# Fitting a Nanobody Loop to the Helical Face of Pear Profilin

The target is profilin from pear (Pyrus communis), a member of a family of small proteins best known for binding actin. The site poses a mixed chemical problem. Aromatic and nonpolar side chains lie close to acidic ones, with an occasional basic residue among them. A binder therefore has to offer greasy surface in some places and charge or hydrogen bonds in others, a short distance apart.

The binder is a nanobody, a single antibody domain that makes contact through its loops, the CDRs. Structures and outcomes here are computed, not measured: they are what a structure prediction model expects, and real binding may differ.

Target sequence: SWQAYVDDHLMCDIDGHHLTAAAILGHDGSVWAQSSTFPKFKPEEITAIMKDFDEPGSLAPTGLHLGGTKYMVIQGEGGAVIRGKKGSGGVTVKKTSQALVFGIYEEPLTPGQCNMIVERLGDYLIDQGL

Starting nanobody: DVQLVESGGGSVQAGGSLRLSCAASGKISRIRTMGWFRQAPGKEREGVAAGNTGSDFTYYADSVKGRFTVSLDNAENTVYLQMNSLKPEDTALYYCAAGRFPIRKRFSERFVDYWGQGTQVTVSS

In silico complex, binder last:
């Protein structure tokens, strides 16, 4: 199930730690699965994220907004992954053929750990045609 | 940690059969896929066959469909590969592989989390 991907592969335990929140959405913003901690977001936030995937760099001037939180975009090239930072935490968004995979982290998880977790699932879904 | 131990390799004449076994031990509760890869001399390693621990979906490479059958015994944590109508082209080192993702379409080396040491299969003319 889609929830198993979130529960087993995004919210998995890493040396006693885990992502703060995670979700898998359709490109239209529909929720396929999410952690209980995933913020309530607005449709226009997803539309803006999808625009950056189509036109890389569009979020850089205004930031990535998700659930009312603003993240400074630190990588928005290539059209496949957007990464945002806020304080000691951040967000990674990976686009697949059919989905958007979100991971939100805080210390002690590192940006690299969040990227690896989110992007590995995203790459797996792409490999399986999703 | 997970350990995979293969057995059943050997030499056989073309047209013959062999059955490979691979027993998994250790922290196996998160394994979702078990299956087989092979590598012939000078070739890249390729996926042969695999099954999911939680469904009856199976993957077969086109070159082995109809001749090879993969099966999983969840009670024994063992995957088998029954190889029938063997051809010289099937000669390779066969590796047991396990992953924490299920499969739906492809069995890609990139998403294998655990490997066995390999067992040689040699098919003579």
């Amino acid at each position: 199930s889609w929830q198993a991907y979130v529960d087993d592969h995004l919210m998995c335990d890493i040396d006693g730690h885990h992502l703060t929140a995670a979700a898998i959405l359709g490109h239209d913003g529909s929720v396929w699965a999410q952690s209980s901690t995933f913020p309530k977001f607005k449709p226009e936030e997803i539309t803006a994220i999808m625009k950056d995937f189509d036109e890389p760099g569009s979020l850089a001037p205004t930031g990535l907004h998700l659930g009312g939180t603003k993240y400074m975009v630190i990588q928005g090239e290539g059209g496949a992954v957007i990464r945002g930072k806020k304080g000691s935490g951040g967000v990674t968004v990976k686009k697949t053929s059919q989905a958007l995979v979100f991971g939100i982290y805080e210390e002690p998880l590192t940006p690299g750990q969040c990227n690896m977790i989110v992007e590995r699932l995203g790459d797996y879904l792409i490999d399986q045609g999703l | 940690d997970v350990q995979l131990v293969e057995s059943g390799g050997g030499s056989v004449q073309a047209g013959g059969s062999l059955r490979l076994s691979c027993a998994a031990s250790g922290k196996i509760s998160r394994i979702r896929t078990m299956g087989w890869f092979r590598q012939a001399p000078g070739k890249e390693r390729e996926g042969v066959a695999a099954g999911n621990t939680g469904s009856d979906f199976t993957y077969y490479a086109d070159s082995v469909k109809g001749r090879f059958t993969v099966s999983l015994d969840n009670a024994e944590n063992t995957v088998y590969l029954q190889m029938n109508s063997l051809k010289p082209e099937d000669t390779a080192l066969y590796y047991c592989a396990a992953g924490r993702f299920p499969i739906r379409k492809r069995f890609s080396e990139r998403f294998v989390d655990y490997w066995g040491q390999g067992t040689q299969v040699t098919v003579s003319s």

Numbering simply counts along each chain and follows no antibody scheme. The target's site consists of helical residues between Trp2 and His9 and between Arg120 and Gln128, plus Gly129 and Leu130 in a loop. The nanobody meets it mostly with CDR3, while Arg32 in CDR1 reaches Asp8. This starting nanobody is the first working design, and each trial changes the working design of the moment.

## CDR3 along the helical face

Trial 1 combines Phe101Ile, Lys105Asn and Arg110Asn. Affinity for the target after these three mutations: predicted to be greatly reduced. In the working design, Phe101 lies against the target's His9, Arg120, Leu121 and Tyr124. Lys105 contacts Gln128 and hydrogen-bonds to it through its backbone, and Arg110 forms a salt bridge with Asp123. The model finds no reliable placement for the variant, so there are no new contacts to read. Losing an aromatic ring and two positive charges may all contribute, but the trial cannot separate them. The working design stays as it was.

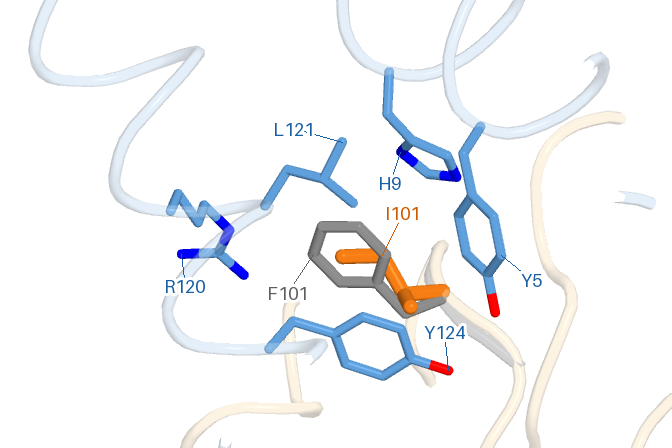
Phe101Ile laid onto the earlier design's pose, with the old side chain gray, the new one orange, and target residues Tyr5, His9, Arg120, Leu121 and Tyr124 blue. Dashes in these pictures mark polar contacts in a single prediction; the text goes by what most predictions agree on, which may be fewer bonds.

Trial 2 tests Asn52Thr, Gly99Phe and Ile103Pro. Log: the triple mutant vs the working design -> predicted far worse. Asn52, in CDR2, has no steady contact with the target, and neither does Gly99 in CDR3. Ile103 only grazes the target's Tyr124 and Gln128. So little direct contact is at stake, yet the predicted complex loses its definition. One inference is that the loop's shape suffers, since proline is rigid and phenylalanine is far bulkier than glycine. The contacts themselves do not settle it, and the three mutations are not carried forward.

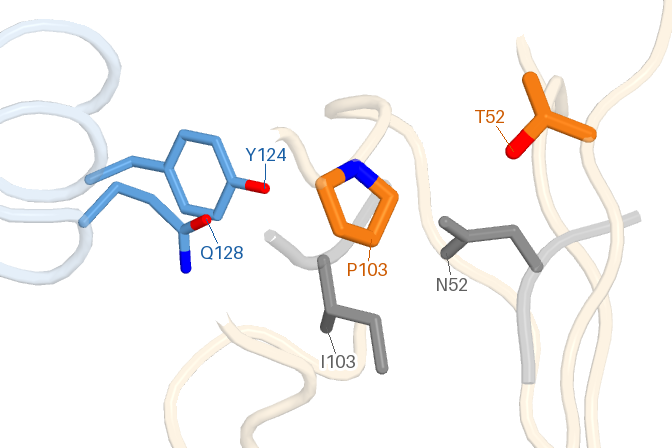
Ile103Pro and Asn52Thr, shown with target residues Tyr124 and Gln128.

## The stretch from 102 to 106, facing Trp2, Tyr5 and Leu130

Trial 3 brings together Pro102Ala, Arg104Ile and Arg106Lys. Now, when it comes to this trio, binding to the target is predicted to get better. Pro102 touches the target's Tyr5 and hydrogen-bonds to Tyr124 through its backbone; Ala102 makes backbone hydrogen bonds to both tyrosines. Arg104 reaches Leu130, whereas Ile104 lies against Trp2, Tyr5, Gln128 and Leu130. Both keep a backbone hydrogen bond to Gln128. Arg106 has a salt bridge with Asp127; Lys106 stays in contact with that residue, though without a listed salt bridge, and keeps its backbone bond to Gln128. Lys105 and Arg110 each give up some side-chain contact nearby. The wider nonpolar contact at 104 is a plausible source of the gain, but the trio shares the credit. All three mutations enter the working design.

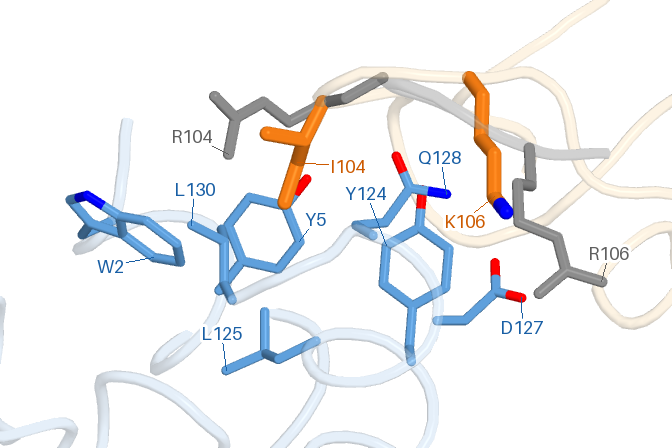
Arg104Ile and Arg106Lys, with target residues Trp2, Tyr5, Tyr124, Leu125, Asp127, Gln128 and Leu130.

Trial 4 makes Ile103Asp, Ile104Asn and Arg110Asn. Affinity for the target after this combination: predicted to be greatly reduced. Ile103 has only slight contact with Tyr124 and Gln128, but Ile104 covers Trp2, Tyr5, Gln128 and Leu130, and Arg110 holds its salt bridge with the target's Asp123. The model cannot place the variant with confidence. Two nonpolar side chains become polar or charged and a positive partner for Asp123 disappears, which probably suits this surface poorly, though no single mutation can be blamed. The working design is unchanged.

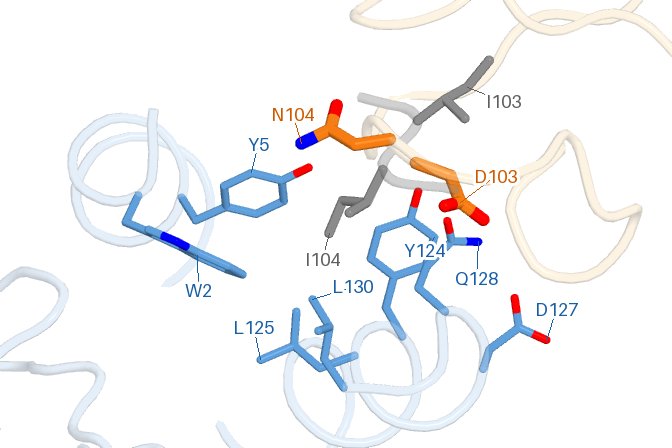
Ile104Asn and Ile103Asp laid onto the earlier design's pose, with target residues Trp2, Tyr5, Tyr124, Leu125, Asp127, Gln128 and Leu130.

Trial 5 is a single mutation, Ile104Val. Log: Ile104Val vs the working design -> predicted worse. Val104 keeps the backbone hydrogen bond and side-chain contact with Gln128, but no longer reaches the target's Trp2, Tyr5 or Leu130. Next to it, Ala102 loses its backbone bond to Tyr5, while Lys105 gains contact with Gln128. Valine is nonpolar like isoleucine but one carbon smaller, so the likely reason is that it fills the space less well. Ile104 stays.

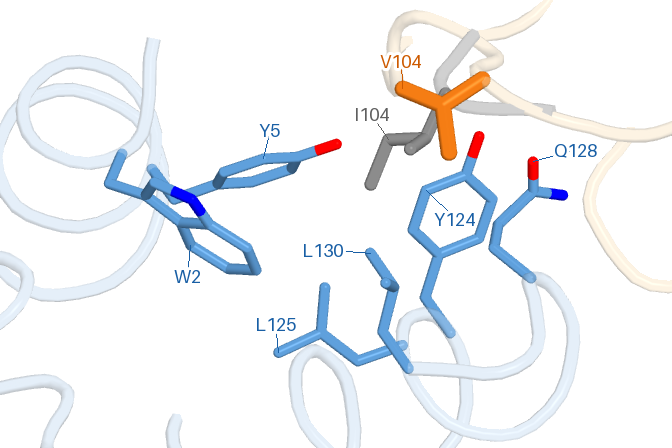
Ile104Val, with target residues Trp2, Tyr5, Tyr124, Leu125, Gln128 and Leu130.

Trial 6 joins Phe101Tyr, Ile103Thr and Ser108Asn. Now, when it comes to these three together, binding to the target is predicted to get much worse. The contacts at the mutated positions hardly show why. Tyr101 touches the same four target residues as Phe101, Thr103 grazes Tyr124 and Gln128 just as Ile103 does, and Asn108 keeps the hydrogen bond to Asp127 while adding further contact with it. Arg110 even gains contact with Asp123. The visible cost lies elsewhere: the unmutated Ile104 loses Tyr5 and Leu130. That shift may matter, but its cause within the trio is unresolved. None of the three is kept.

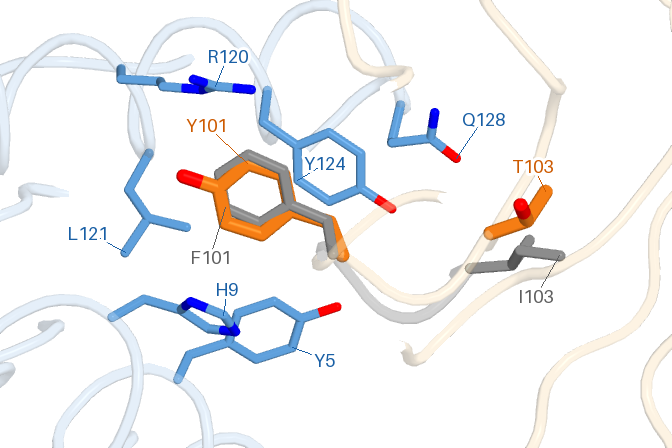
Phe101Tyr and Ile103Thr, with target residues Tyr5, His9, Arg120, Leu121, Tyr124 and Gln128.

Trial 7 returns position 104 to its starting residue with Ile104Arg, leaving the rest of the working design alone. Affinity for the target after Ile104Arg: predicted to be greatly reduced. Arg104 still touches Trp2 and Tyr5 and keeps the backbone hydrogen bond to Gln128, but side-chain contact with Gln128 and Leu130 goes. Lys105 picks up contact with Gln128, which does not make up for it. A positive charge is probably a poorer match than a nonpolar side chain for this part of the target. The comparison also isolates something Trial 3 could not: with the neighboring mutations in place, isoleucine at 104 matters a great deal to the prediction. Ile104 remains.

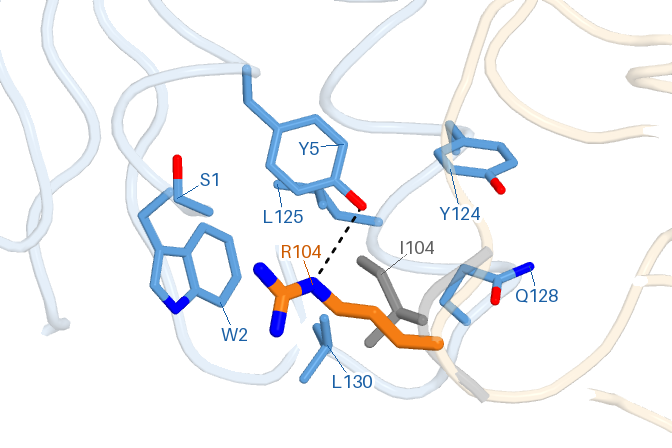
Ile104Arg, with target residues Ser1, Trp2, Tyr5, Tyr124, Leu125, Gln128 and Leu130.

## Position 101, between His9 and Tyr124

Trial 8 combines Phe101Ile, Ala102Lys and Ser108Ile. Log: the triple mutant vs the working design -> predicted far worse. Phe101 contacts His9, Arg120, Leu121 and Tyr124; Ala102 hydrogen-bonds through its backbone to Tyr5 and Tyr124; Ser108 hydrogen-bonds to the target's Asp127. With all three replaced, the model offers no pose to trust. Isoleucine at 108 cannot make a side-chain hydrogen bond to Asp127, which is one likely loss among several. The working design carries on without them.

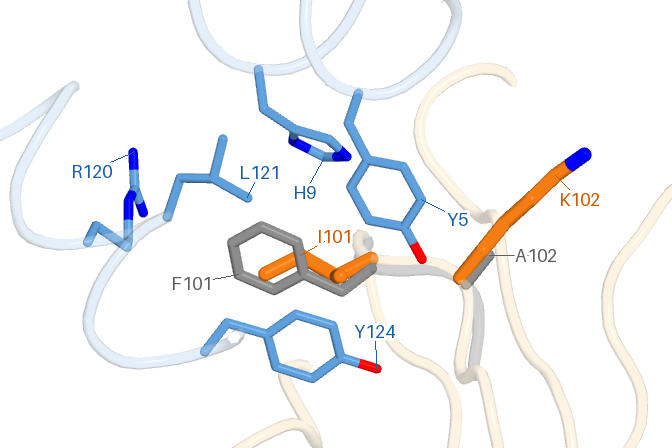
Phe101Ile and Ala102Lys laid onto the earlier design's pose, with target residues Tyr5, His9, Arg120, Leu121 and Tyr124.

Trial 9 takes Phe101Ile by itself. Now, when it comes to Phe101Ile, binding to the target is predicted to get worse. This time the pose is readable. Ile101 touches Tyr5, His9 and Tyr124, so it gains Tyr5 but gives up Arg120 and Leu121. Both side chains are nonpolar; the likely difference is the aromatic ring and its larger surface. The drop is plain but smaller than in the combinations containing this mutation, so Phe101Ile alone need not account for all of their loss. Phe101 is retained.

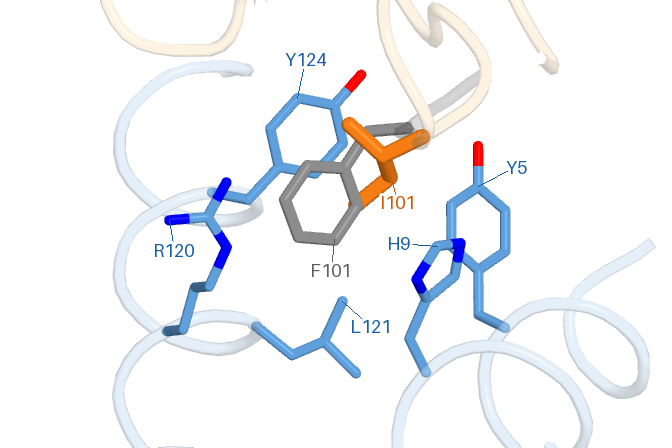
Phe101Ile, with target residues Tyr5, His9, Arg120, Leu121 and Tyr124.

## CDR1 at Asp8, and the neighboring CDR3 backbone

Trial 10 moves to CDR1 with Arg32Tyr. Affinity for the target after Arg32Tyr: predicted to be reduced. Arg32 forms a salt bridge with the target's Asp8. Tyr32 instead lies against Asp8 and His9, so it touches more residues but has no positive charge to offer the aspartate. That missing charge is the likely reason for the decline. Arg32 stays in the working design.

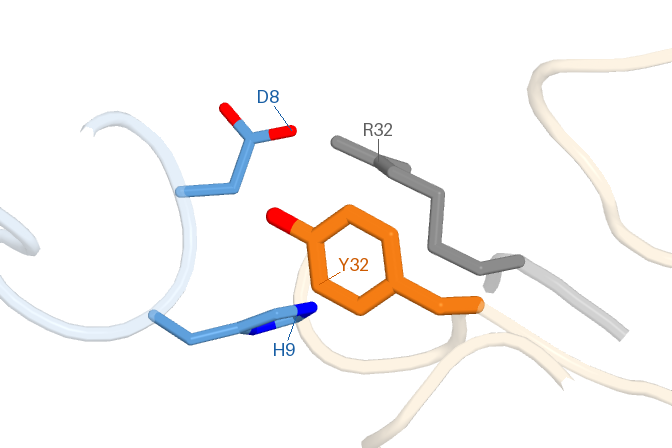
Arg32Tyr, with target residues Asp8 and His9.

Trial 11 introduces Arg100Trp, Lys105Pro and Lys106Arg. Log: the triple mutant vs the working design -> predicted far worse. Arg100 hydrogen-bonds to His9 through its backbone, while its positive charge sits near that of the target's Arg120. Lys105 and Lys106 both make backbone hydrogen bonds to Gln128, and Lys106 also touches Asp127. The variant has no dependable pose. Proline lacks the backbone N–H of other residues and is rigid, so Lys105Pro may disturb this stretch, but the other two mutations cannot be cleared. The set is dropped.

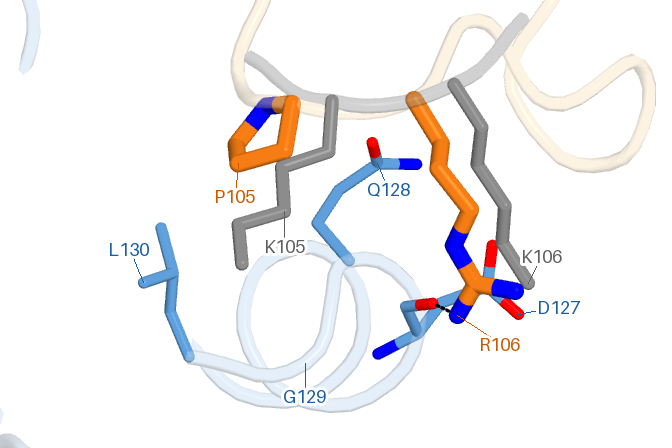
Lys106Arg and Lys105Pro, with target residues Asp127, Gln128, Gly129 and Leu130.

Trial 12 tries Arg32His. Now, when it comes to Arg32His, binding to the target is predicted to get worse. The salt bridge to Asp8 is gone, and His32 makes only faint contact with Asp8 and His9. Histidine is smaller than arginine and usually carries little positive charge at neutral pH, so it is probably a weak substitute beside an aspartate. The working design keeps Arg32.

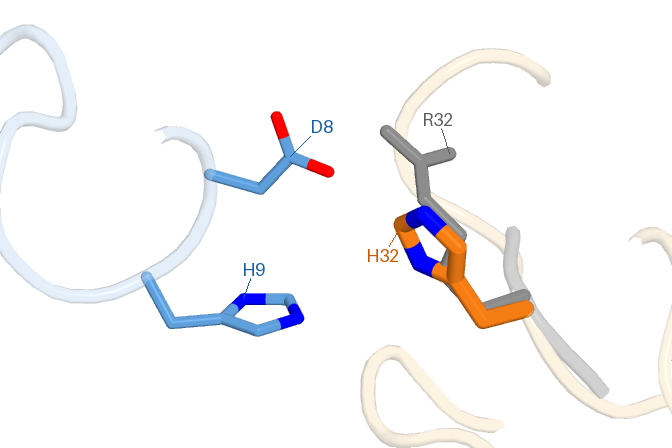
Arg32His, with target residues Asp8 and His9.

Trial 13 tests Ala102Glu. Affinity for the target after Ala102Glu: predicted to be reduced. Ala102 makes backbone hydrogen bonds to both Tyr5 and Tyr124; Glu102 keeps only the one to Tyr124. The new side chain is larger and negatively charged and gains no listed contact in return, so its size or charge may be what disturbs the backbone here. Ala102 stays.

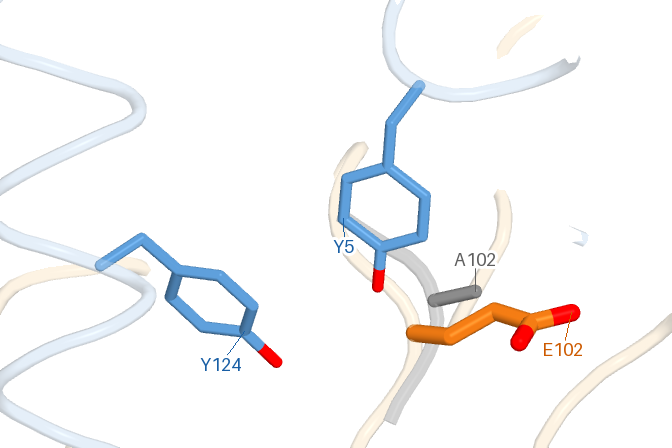
Ala102Glu, with target residues Tyr5 and Tyr124.

## Position 100 and its surroundings

Trial 14 combines Arg100Asp, Ile104Tyr and Ser108Lys. Log: the triple mutant vs the working design -> predicted far worse. On paper, much looks favorable. Asp100 keeps the backbone bond to His9 and adds contact with it, Lys108 forms a salt bridge with the target's Asp127, and Arg110 gains one there too. Phe101 adds contact with Tyr5 and a backbone bond to Tyr124. Against this, Tyr104 loses Trp2 and Gln128 side-chain contact, though it keeps its backbone bond, and Lys106 no longer touches Asp127. The contacts do not explain so large a drop, a reminder that counting interactions is not the same as judging an interface. The working design is untouched.

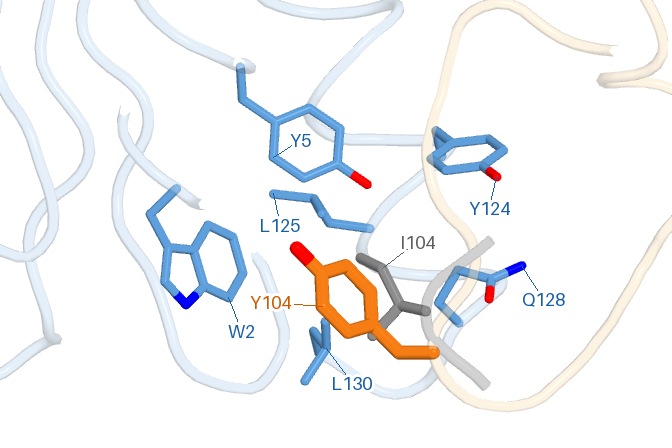
Ile104Tyr, with target residues Trp2, Tyr5, Tyr124, Leu125, Gln128 and Leu130.

Trial 15 makes Arg100Phe alone. Now, when it comes to Arg100Phe, binding to the target is predicted to get better. The backbone hydrogen bond to His9 survives, and no new contact is listed for the phenylalanine side chain. What disappears is the positive charge near the target's Arg120. Relief from that repulsion is the likeliest reading. Phe100 joins the working design.

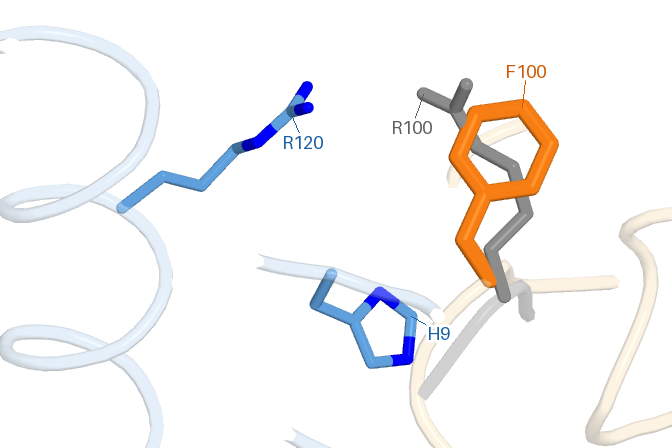
Arg100Phe, with target residues His9 and Arg120.

## Phe101 and Arg32 beside Phe100

Trial 16 examines Phe101Ala with Phe100 in place. Affinity for the target after Phe101Ala: predicted to be greatly reduced. Phe101 covers His9, Arg120, Leu121 and Tyr124, and alanine leaves the model without a convincing pose. As a single mutation, it ties the loss directly to position 101. Alanine has very little nonpolar surface, which probably leaves this patch uncovered. Phe101 is kept.

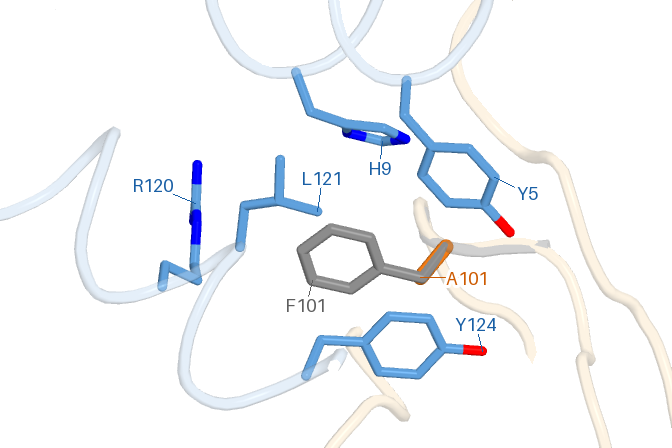
Phe101Ala laid onto the earlier design's pose, with target residues Tyr5, His9, Arg120, Leu121 and Tyr124.

Trial 17 repeats Arg32Tyr, now beside Phe100. Log: Arg32Tyr vs the working design -> predicted worse. Tyr32 hydrogen-bonds to Asp8 and touches both Asp8 and His9, yet this still does not match Arg32 and its salt bridge in the prediction. As before, the missing positive charge is the probable reason. Arg32 stays.

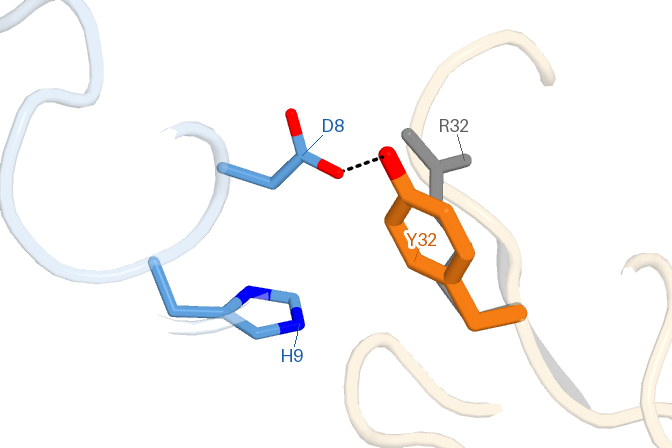
Arg32Tyr, with target residues Asp8 and His9.

## The whole interface

The best design overall is the one reached in Trial 15. It carries Arg100Phe, Pro102Ala, Arg104Ile and Arg106Lys, and is predicted to bind better than the starting nanobody.

Final nanobody: DVQLVESGGGSVQAGGSLRLSCAASGKISRIRTMGWFRQAPGKEREGVAAGNTGSDFTYYADSVKGRFTVSLDNAENTVYLQMNSLKPEDTALYYCAAGFFAIIKKFSERFVDYWGQGTQVTVSS

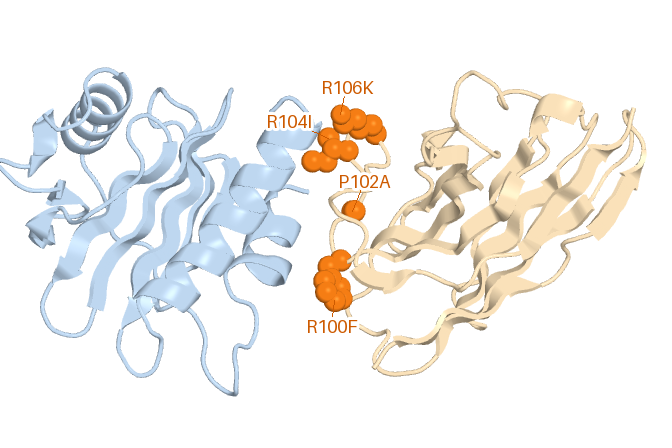
The whole final complex, with the target pale blue, the binder pale orange, and the side chains that differ from the start as orange spheres.

## What this target wants from a binder

The predictions favor a binder that matches each part of the site with its own chemistry. Position 101 calls for a large aromatic side chain: isoleucine is worse and alanine far worse, while tyrosine was tried only in company. Position 104 calls for a nonpolar side chain the size of isoleucine, set against Trp2, Tyr5 and Leu130. Valine falls short and arginine does much worse; asparagine and tyrosine also fail, but only within combinations.

At position 32, the predictions favor arginine facing Asp8, over both tyrosine and histidine. At 100, they favor phenylalanine over an arginine close to the target's Arg120, while tryptophan and aspartate there remain unresolved. At 102, small alanine is preferred to glutamate.

Other positions call for more caution. Lys105, Lys106, Ser108 and Arg110 hold sensible partners in Gln128, Asp127 and Asp123, but their replacements were tested only in groups, as were those at Ile103. Keeping them is prudent, not proven. The main things to avoid are shrinking the side chains at 101 and 104, putting charge at 104, giving up the positive charge opposite Asp8, and placing positive charge near Arg120.